# Nanobody binding to the methanesulfonate monooxygenase ferredoxin subunit

The binder covers a surface of strands and adjoining loops on the ferredoxin subunit of methanesulfonate monooxygenase from Pseudomonadota. Every structure here is a prediction, and every outcome is computed from those structures rather than measured.

Target sequence: MNADDPTWSKLCSLAELKEDALHPMEIDGIPVLVVNGRDKRLVIPRSCPHMANSLAEGAFDGHVLTCTKHLWQWSIDEGGEPVGMAEAPLLCYETLESNGELFCRAATELKYEHEDDDA

Starting nanobody: QVQLVESGGGLVQPGGRLRLSCAASGFTGPNILIQWYRQSPGTERELVAAILLAAGLTDYGDSVKGRFTISRDNAKTTVYLEMNSLKPEDTATYYCSAQDGTKSYWGRGTQVTVSS

Predicted starting complex, target first:
Amino acid sequence: MNADDPTWSKLCSLAELKEDALHPMEIDGIPVLVVNGRDKRLVIPRSCPHMANSLAEGAFDGHVLTCTKHLWQWSIDEGGEPVGMAEAPLLCYETLESNGELFCRAATELKYEHEDDDA
Amino acid sequence: QVQLVESGGGLVQPGGRLRLSCAASGFTGPNILIQWYRQSPGTERELVAAILLAAGLTDYGDSVKGRFTISRDNAKTTVYLEMNSLKPEDTATYYCSAQDGTKSYWGRGTQVTVSS
């Protein structure tokens, strides 16, 4: 796979990502969150799977992401699987890393069921 | 290894107060989530309160907001649940639970009975 495929959009340089940190970003107008963990990196929607709250303000130790509203937690090492009280996994955008760059497929914003009340 | 020991349960009259303690030891992770759950016979366990030990962030179940307070000591080895304005509906076994990464731990529980 190379970056010439038009379905991939460049999100950022990997050199911009701080270890064990959350990086709010946008790709083609879609708000995303880069979760740069110790052992694994995910790109996720900013919304919490549980309720309206931003994960960009979450507590993150490099392995476990915690939402600040109801303290739901996800294992980043396990691809966003719920732990503890959490009852739903994180939705994840497809990513590709090539030549020190992070690419993402984000044709439409991934949304959780609680966000569909508008539709 | 991880150990959770609850204490402070008992019999109290409606409108009374109790303080539960969870002595917590043996954790290895940096961000430990401590939770209080309760369960009455024939019901599912209900989240009462939670605290992220390092950050001090808290959350409460809707049925106890404004009446219960979760806190921790300065050493972060004991988590407290201050229960005020107790109602008969608060009667349950209260469990301390800890999440350390992907691993969950549970205490044996302490009984709280609110009755005249």

Numbering is sequential along each chain and follows no antibody scheme. Target residues are marked as such; all others belong to the binder. Each variant is built on and compared with the template, the best design so far, which at first is the starting nanobody.

## The CDR loops across the target surface

The variant N31Y, L57V and T102V, with a change in each CDR, ranks worse. N31 touches target D61, while the larger tyrosine also reaches target A59 and F60. The shorter V57 trades target T68 for target L71, and V102 only grazes target V83, where threonine packs. Those shifts may outweigh the ring's added contact, but the effects cannot be separated.

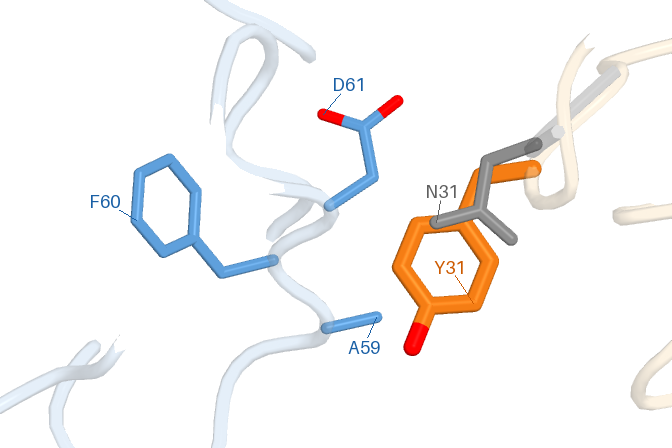
N31Y beside target A59, F60 and D61, with the old side chain gray, the new one orange and target residues blue. The close-ups each come from a single predicted structure, whose polar contacts are dashed; the text follows the consensus of the predictions, so the two can differ.

D59N in CDR2 leaves the modelled interaction about the same and is not kept. Aspartate and the similarly shaped asparagine both rest against target H70 and L71, so the negative charge seems dispensable.

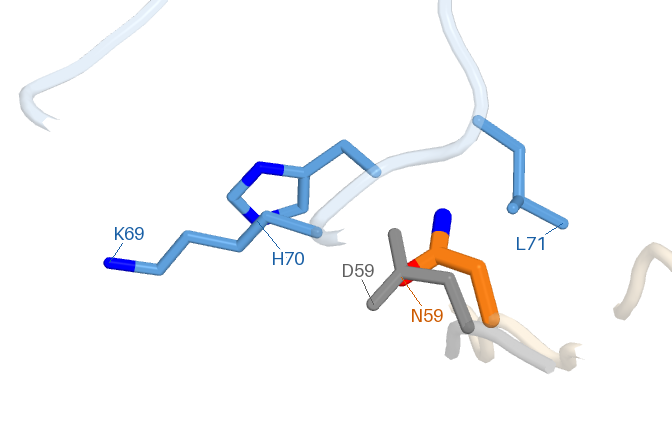
D59N beside target K69, H70 and L71.

Combining L33G in CDR1 with A50V in CDR2 gives a far poorer predicted binder. In the template, L33 covers target L71 and Q73 and A50 meets target M85; the variant cannot be placed reliably. Glycine may leave a gap, or valine may crowd the methionine.

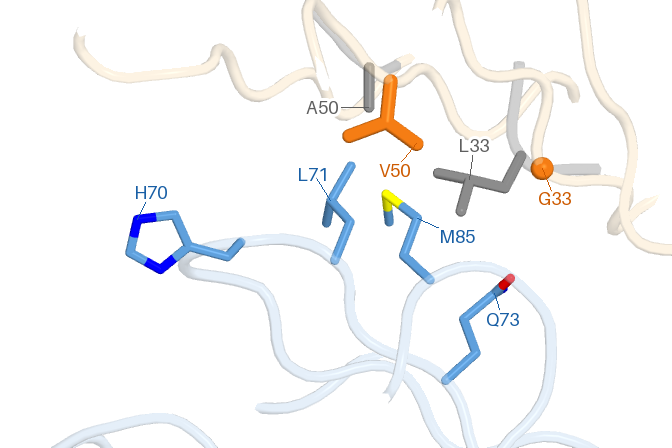
A50V and L33G with target H70, L71, Q73 and M85.

With L52S and D59Q in CDR2 and G101M in CDR3, the design ranks far worse. Originally L52 lies against target T66, D59 meets target H70 and L71, and G101 skims target V64 and V83. No dependable binding mode emerges, and the loss of leucine's nonpolar bulk is only one possible cause.

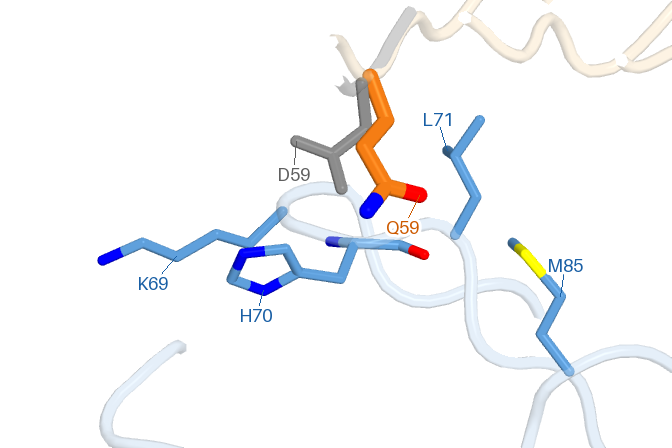
D59Q near target K69, H70, L71 and M85.

L33D with the CDR2 change T58D makes the modelled interaction much weaker, and the binder's position becomes uncertain. Because T58 hardly reaches target L71 while L33 sits against it, the cost of burying a charge at position 33 is a plausible, unproven explanation.

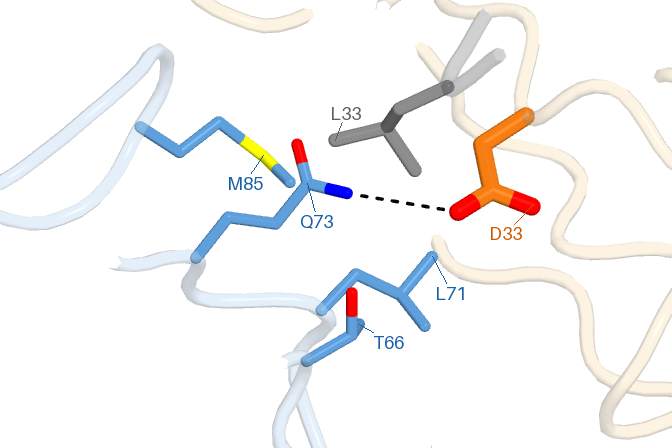
L33D with target T66, L71, Q73 and M85.

P30L, L52F and T102V together rank far worse. The template sets CDR1's P30 against target D61 and L52 against target T66, but the variant has no trustworthy placement to compare. Removing proline could loosen the loop, or the phenylalanine ring could fit badly.

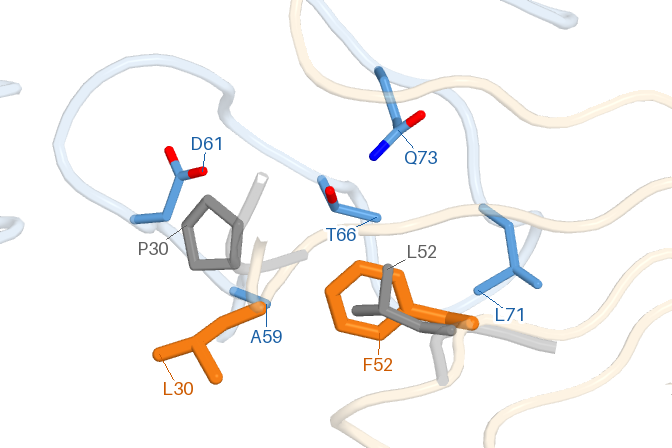
L52F and P30L with target A59, D61, T66, L71 and Q73.

Q99R alone, in CDR3, yields a much poorer predicted binder. Glutamine lies along target V83 and G84 and hydrogen bonds to the backbone of target G84. With arginine the complex is no longer predicted with confidence, suggesting that a longer, positively charged side chain does not suit this uncharged patch.

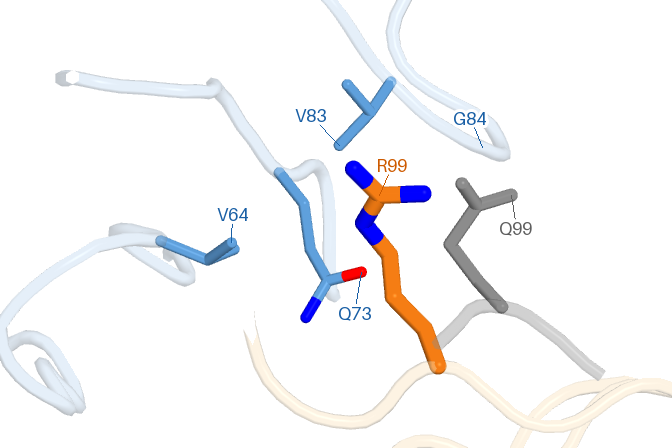
Q99R near target V64, Q73, V83 and G84.

## CDR1 and the interface rim

L33V strengthens the modelled interaction and becomes the template. Valine keeps leucine's contacts with target L71 and Q73. Meanwhile N31 leaves target D61 and gains a backbone hydrogen bond to target Q73, and L52 now reaches target L71. A shorter side chain that is still nonpolar may let the loops settle closer to the target strands.

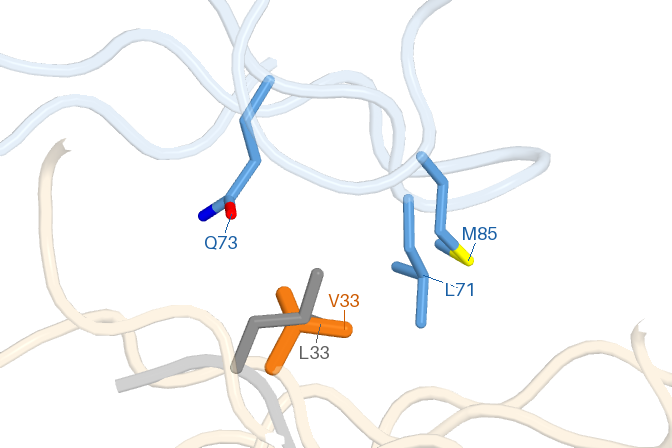
L33V with target L71, Q73 and M85.

The CDR3 change S104Q ranks about level, so the template stands. Serine and glutamine both merely brush target G84, which fits a peripheral position.

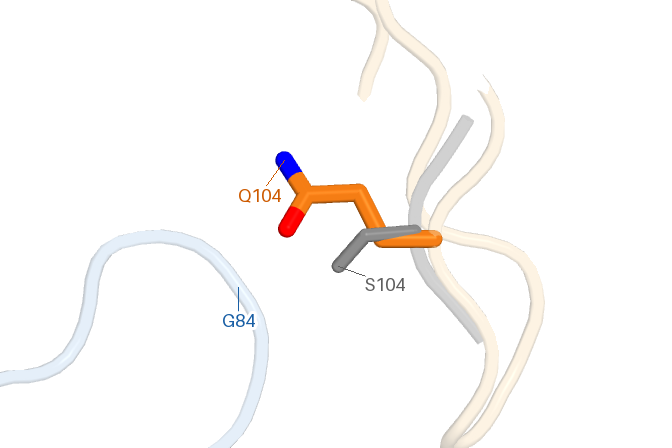
S104Q beside target G84.

Pairing N31F with T102V produces a better predicted binder, and both changes carry forward. F31 retains the backbone hydrogen bond to target Q73 and adds packing against target A59, F60 and D61. V102 meets target V83 as threonine does. The broad aromatic surface is the likelier contributor, although neither change is tested alone.

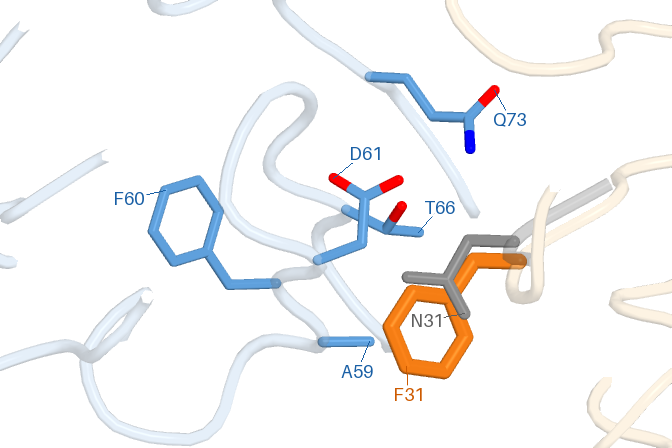
N31F with target A59, F60, D61, T66 and Q73.

The variant G29A, F31Y and A55L ranks better and takes over as the template. Y31 keeps the contacts of phenylalanine, A29 in CDR1 newly grazes target D61, and position 55 in CDR2 has no consistent contact before or after. Q99 loses its hydrogen bond to target G84, and V102 its packing against target V83. The contacts do not explain this gain.

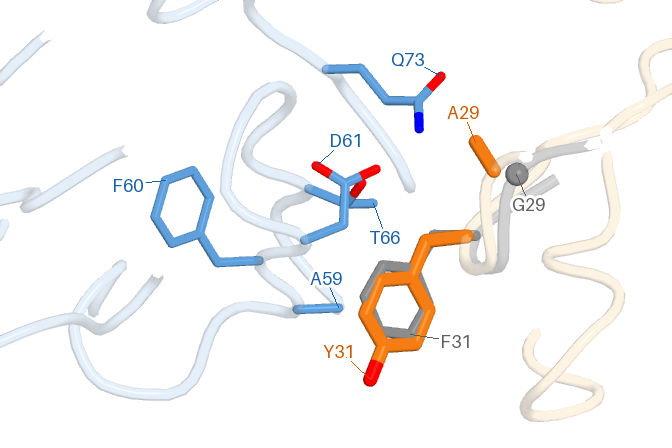
F31Y and G29A with target A59, F60, D61, T66 and Q73.

When V33L joins the CDR2 changes L57H and D59Y, the modelled interaction gets weaker. Yet L33 adds target M85, H57 holds target T68, and Y59 touches target L71 as well as target H70. L52 also regains target T66, and the Q99 hydrogen bond and V102 packing return. More contact need not mean a better fit. The result agrees with the earlier preference for V33, though the CDR2 changes may contribute.

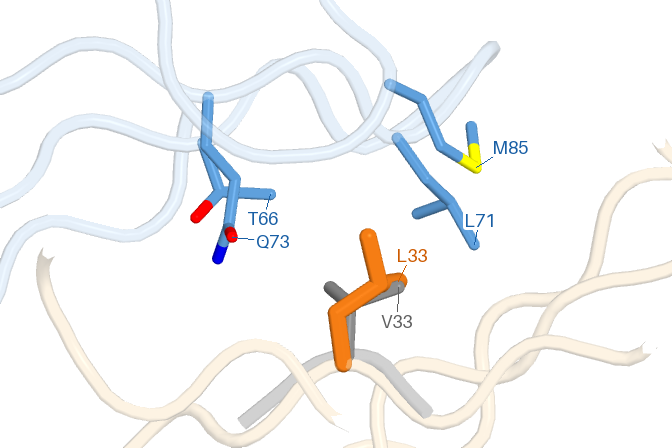
V33L with target T66, L71, Q73 and M85.

## CDR3 and CDR2 around the target V83 to M85 loop

Q99K ranks far worse. Lysine touches target V83 and G84 just as glutamine does, so the contacts show no cause. Taken with arginine, it suggests that a positive charge here loses water without finding a compensating partner.

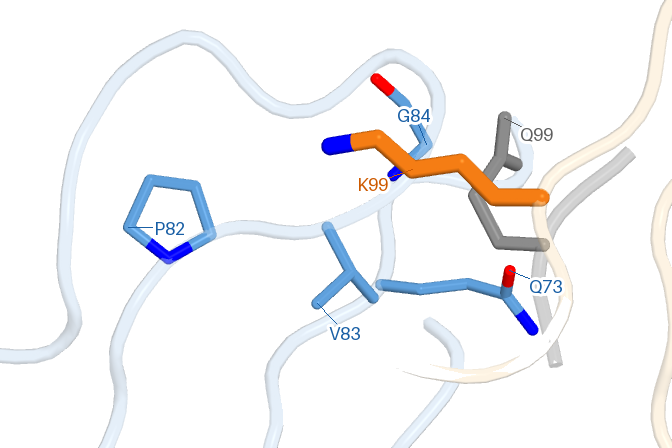
Q99K near target Q73, P82, V83 and G84.

L52W with Q99Y is a far poorer predicted binder. Position 52 spreads from target L71 to include target A59 and T68. Y99 keeps target V83 but exchanges target G84 for target V64 and S75, while framework Y37 hydrogen bonds to the backbone of target G84. The bulky rings may force a less favorable seating.

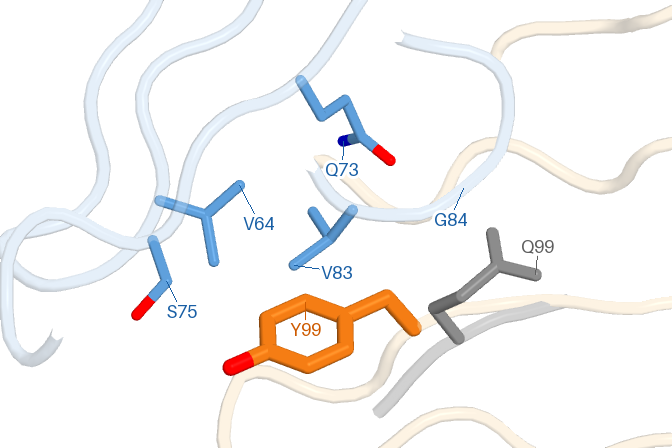
Q99Y with target V64, Q73, S75, V83 and G84.

A50Q and L57V weaken the modelled interaction. Where alanine touches target M85, glutamine meets target L71 and hydrogen bonds to the backbone of target H70. V57 keeps target T68 and adds target L71, and V102 regains target V83, but Q35 also loses target M85. The new contacts may not repay the reduced packing around the methionine.

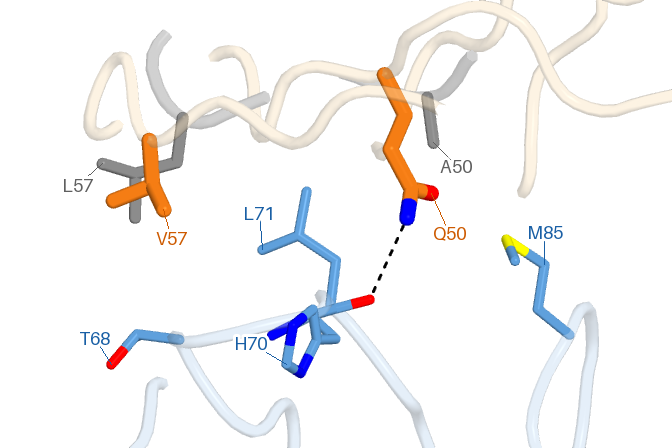
A50Q and L57V with target T68, H70, L71 and M85.

The design carrying A50L and G101T ranks far worse. L50 reaches target L71 in addition to target M85, T101 only skims target V64, S75 and V83, and Q99 loses target V83. Both changes enlarge small residues, and either could disturb the fit.

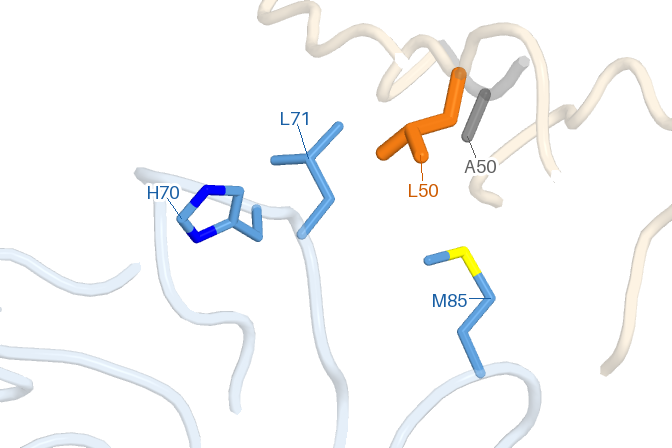
A50L beside target H70, L71 and M85.

## CDR1 and CDR2 over target L71 and Q73

After Y31L, V33T and L52D, the modelled interaction is much weaker, with no reliable arrangement of the partners. The changes remove the ring lying on target A59, F60 and D61, and put a hydroxyl and a charge where nonpolar side chains cover target L71. Any of these could be costly.

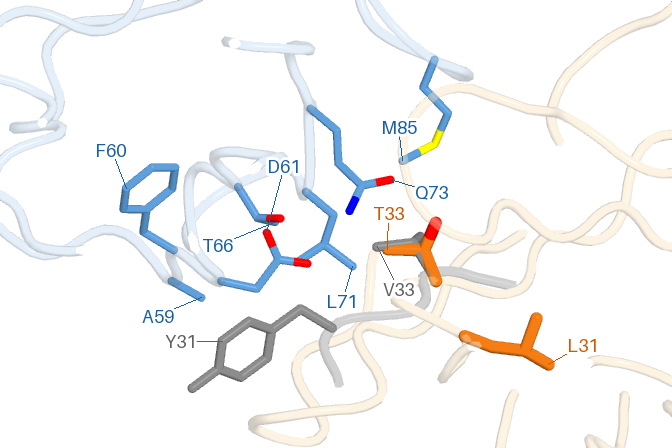
Y31L and V33T, laid onto the template's pose, near target A59, F60, D61, L71 and Q73.

L52K plus T58L makes a far poorer predicted binder. In the template L52 rests on target L71, which T58 scarcely reaches; the variant's contacts are uncertain. A charge replacing nonpolar packing may be responsible, though T58L cannot be excluded.

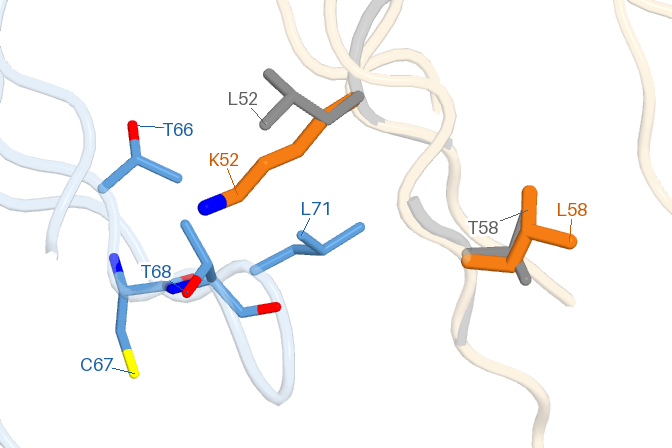
L52K and T58L, laid onto the template's pose, near target T66, C67, T68 and L71.

The CDR1 changes A29N and V33Y rank far worse and give no convincing complex. A29 only grazes target D61, whereas V33 fits against target L71 and Q73. Since even leucine ranks below valine there, tyrosine is probably too large, although it is not tested alone.

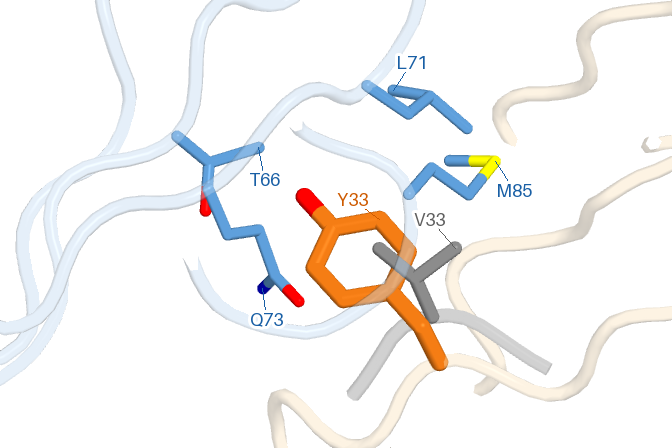
V33Y with target T66, L71, Q73 and M85.

## The whole interface

The best design carries G29A, N31Y, L33V, A55L and T102V. It ranks far better than the starting nanobody, and its interface is predicted with confidence.

Final sequence: QVQLVESGGGLVQPGGRLRLSCAASGFTAPYIVIQWYRQSPGTERELVAAILLALGLTDYGDSVKGRFTISRDNAKTTVYLEMNSLKPEDTATYYCSAQDGVKSYWGRGTQVTVSS

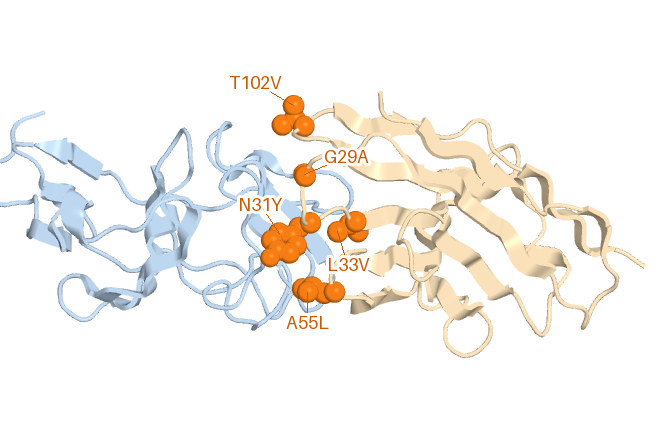
The final complex, with the target pale blue, the binder pale orange and side chains that differ from the start as orange spheres.

The predictions favor a compact nonpolar residue at binder position 33, against target L71 and Q73; valine there is the only gain isolated by a single change. They also appear to favor an aromatic residue at 31, lying across target A59, F60 and D61 with its backbone bonded to target Q73. That evidence comes from combined changes, and only from designs that have V33.

Around these, the best model has L52 on target L71, the neutral Q99 along target V83 and G84, and a small A50 that joins Q35 and framework L47 around target M85. P30, L57 and D59 meet target D61, T68 and H70 respectively, and position 59 seems not to need its charge.

The clearest thing to avoid is a positive charge at 99. Combined changes also argue, less directly, against glycine, polar or bulky residues at 33, larger residues at 50, and polar, charged or aromatic replacements at 52. On this surface, the predictions tend to favor a close fit over added contacts.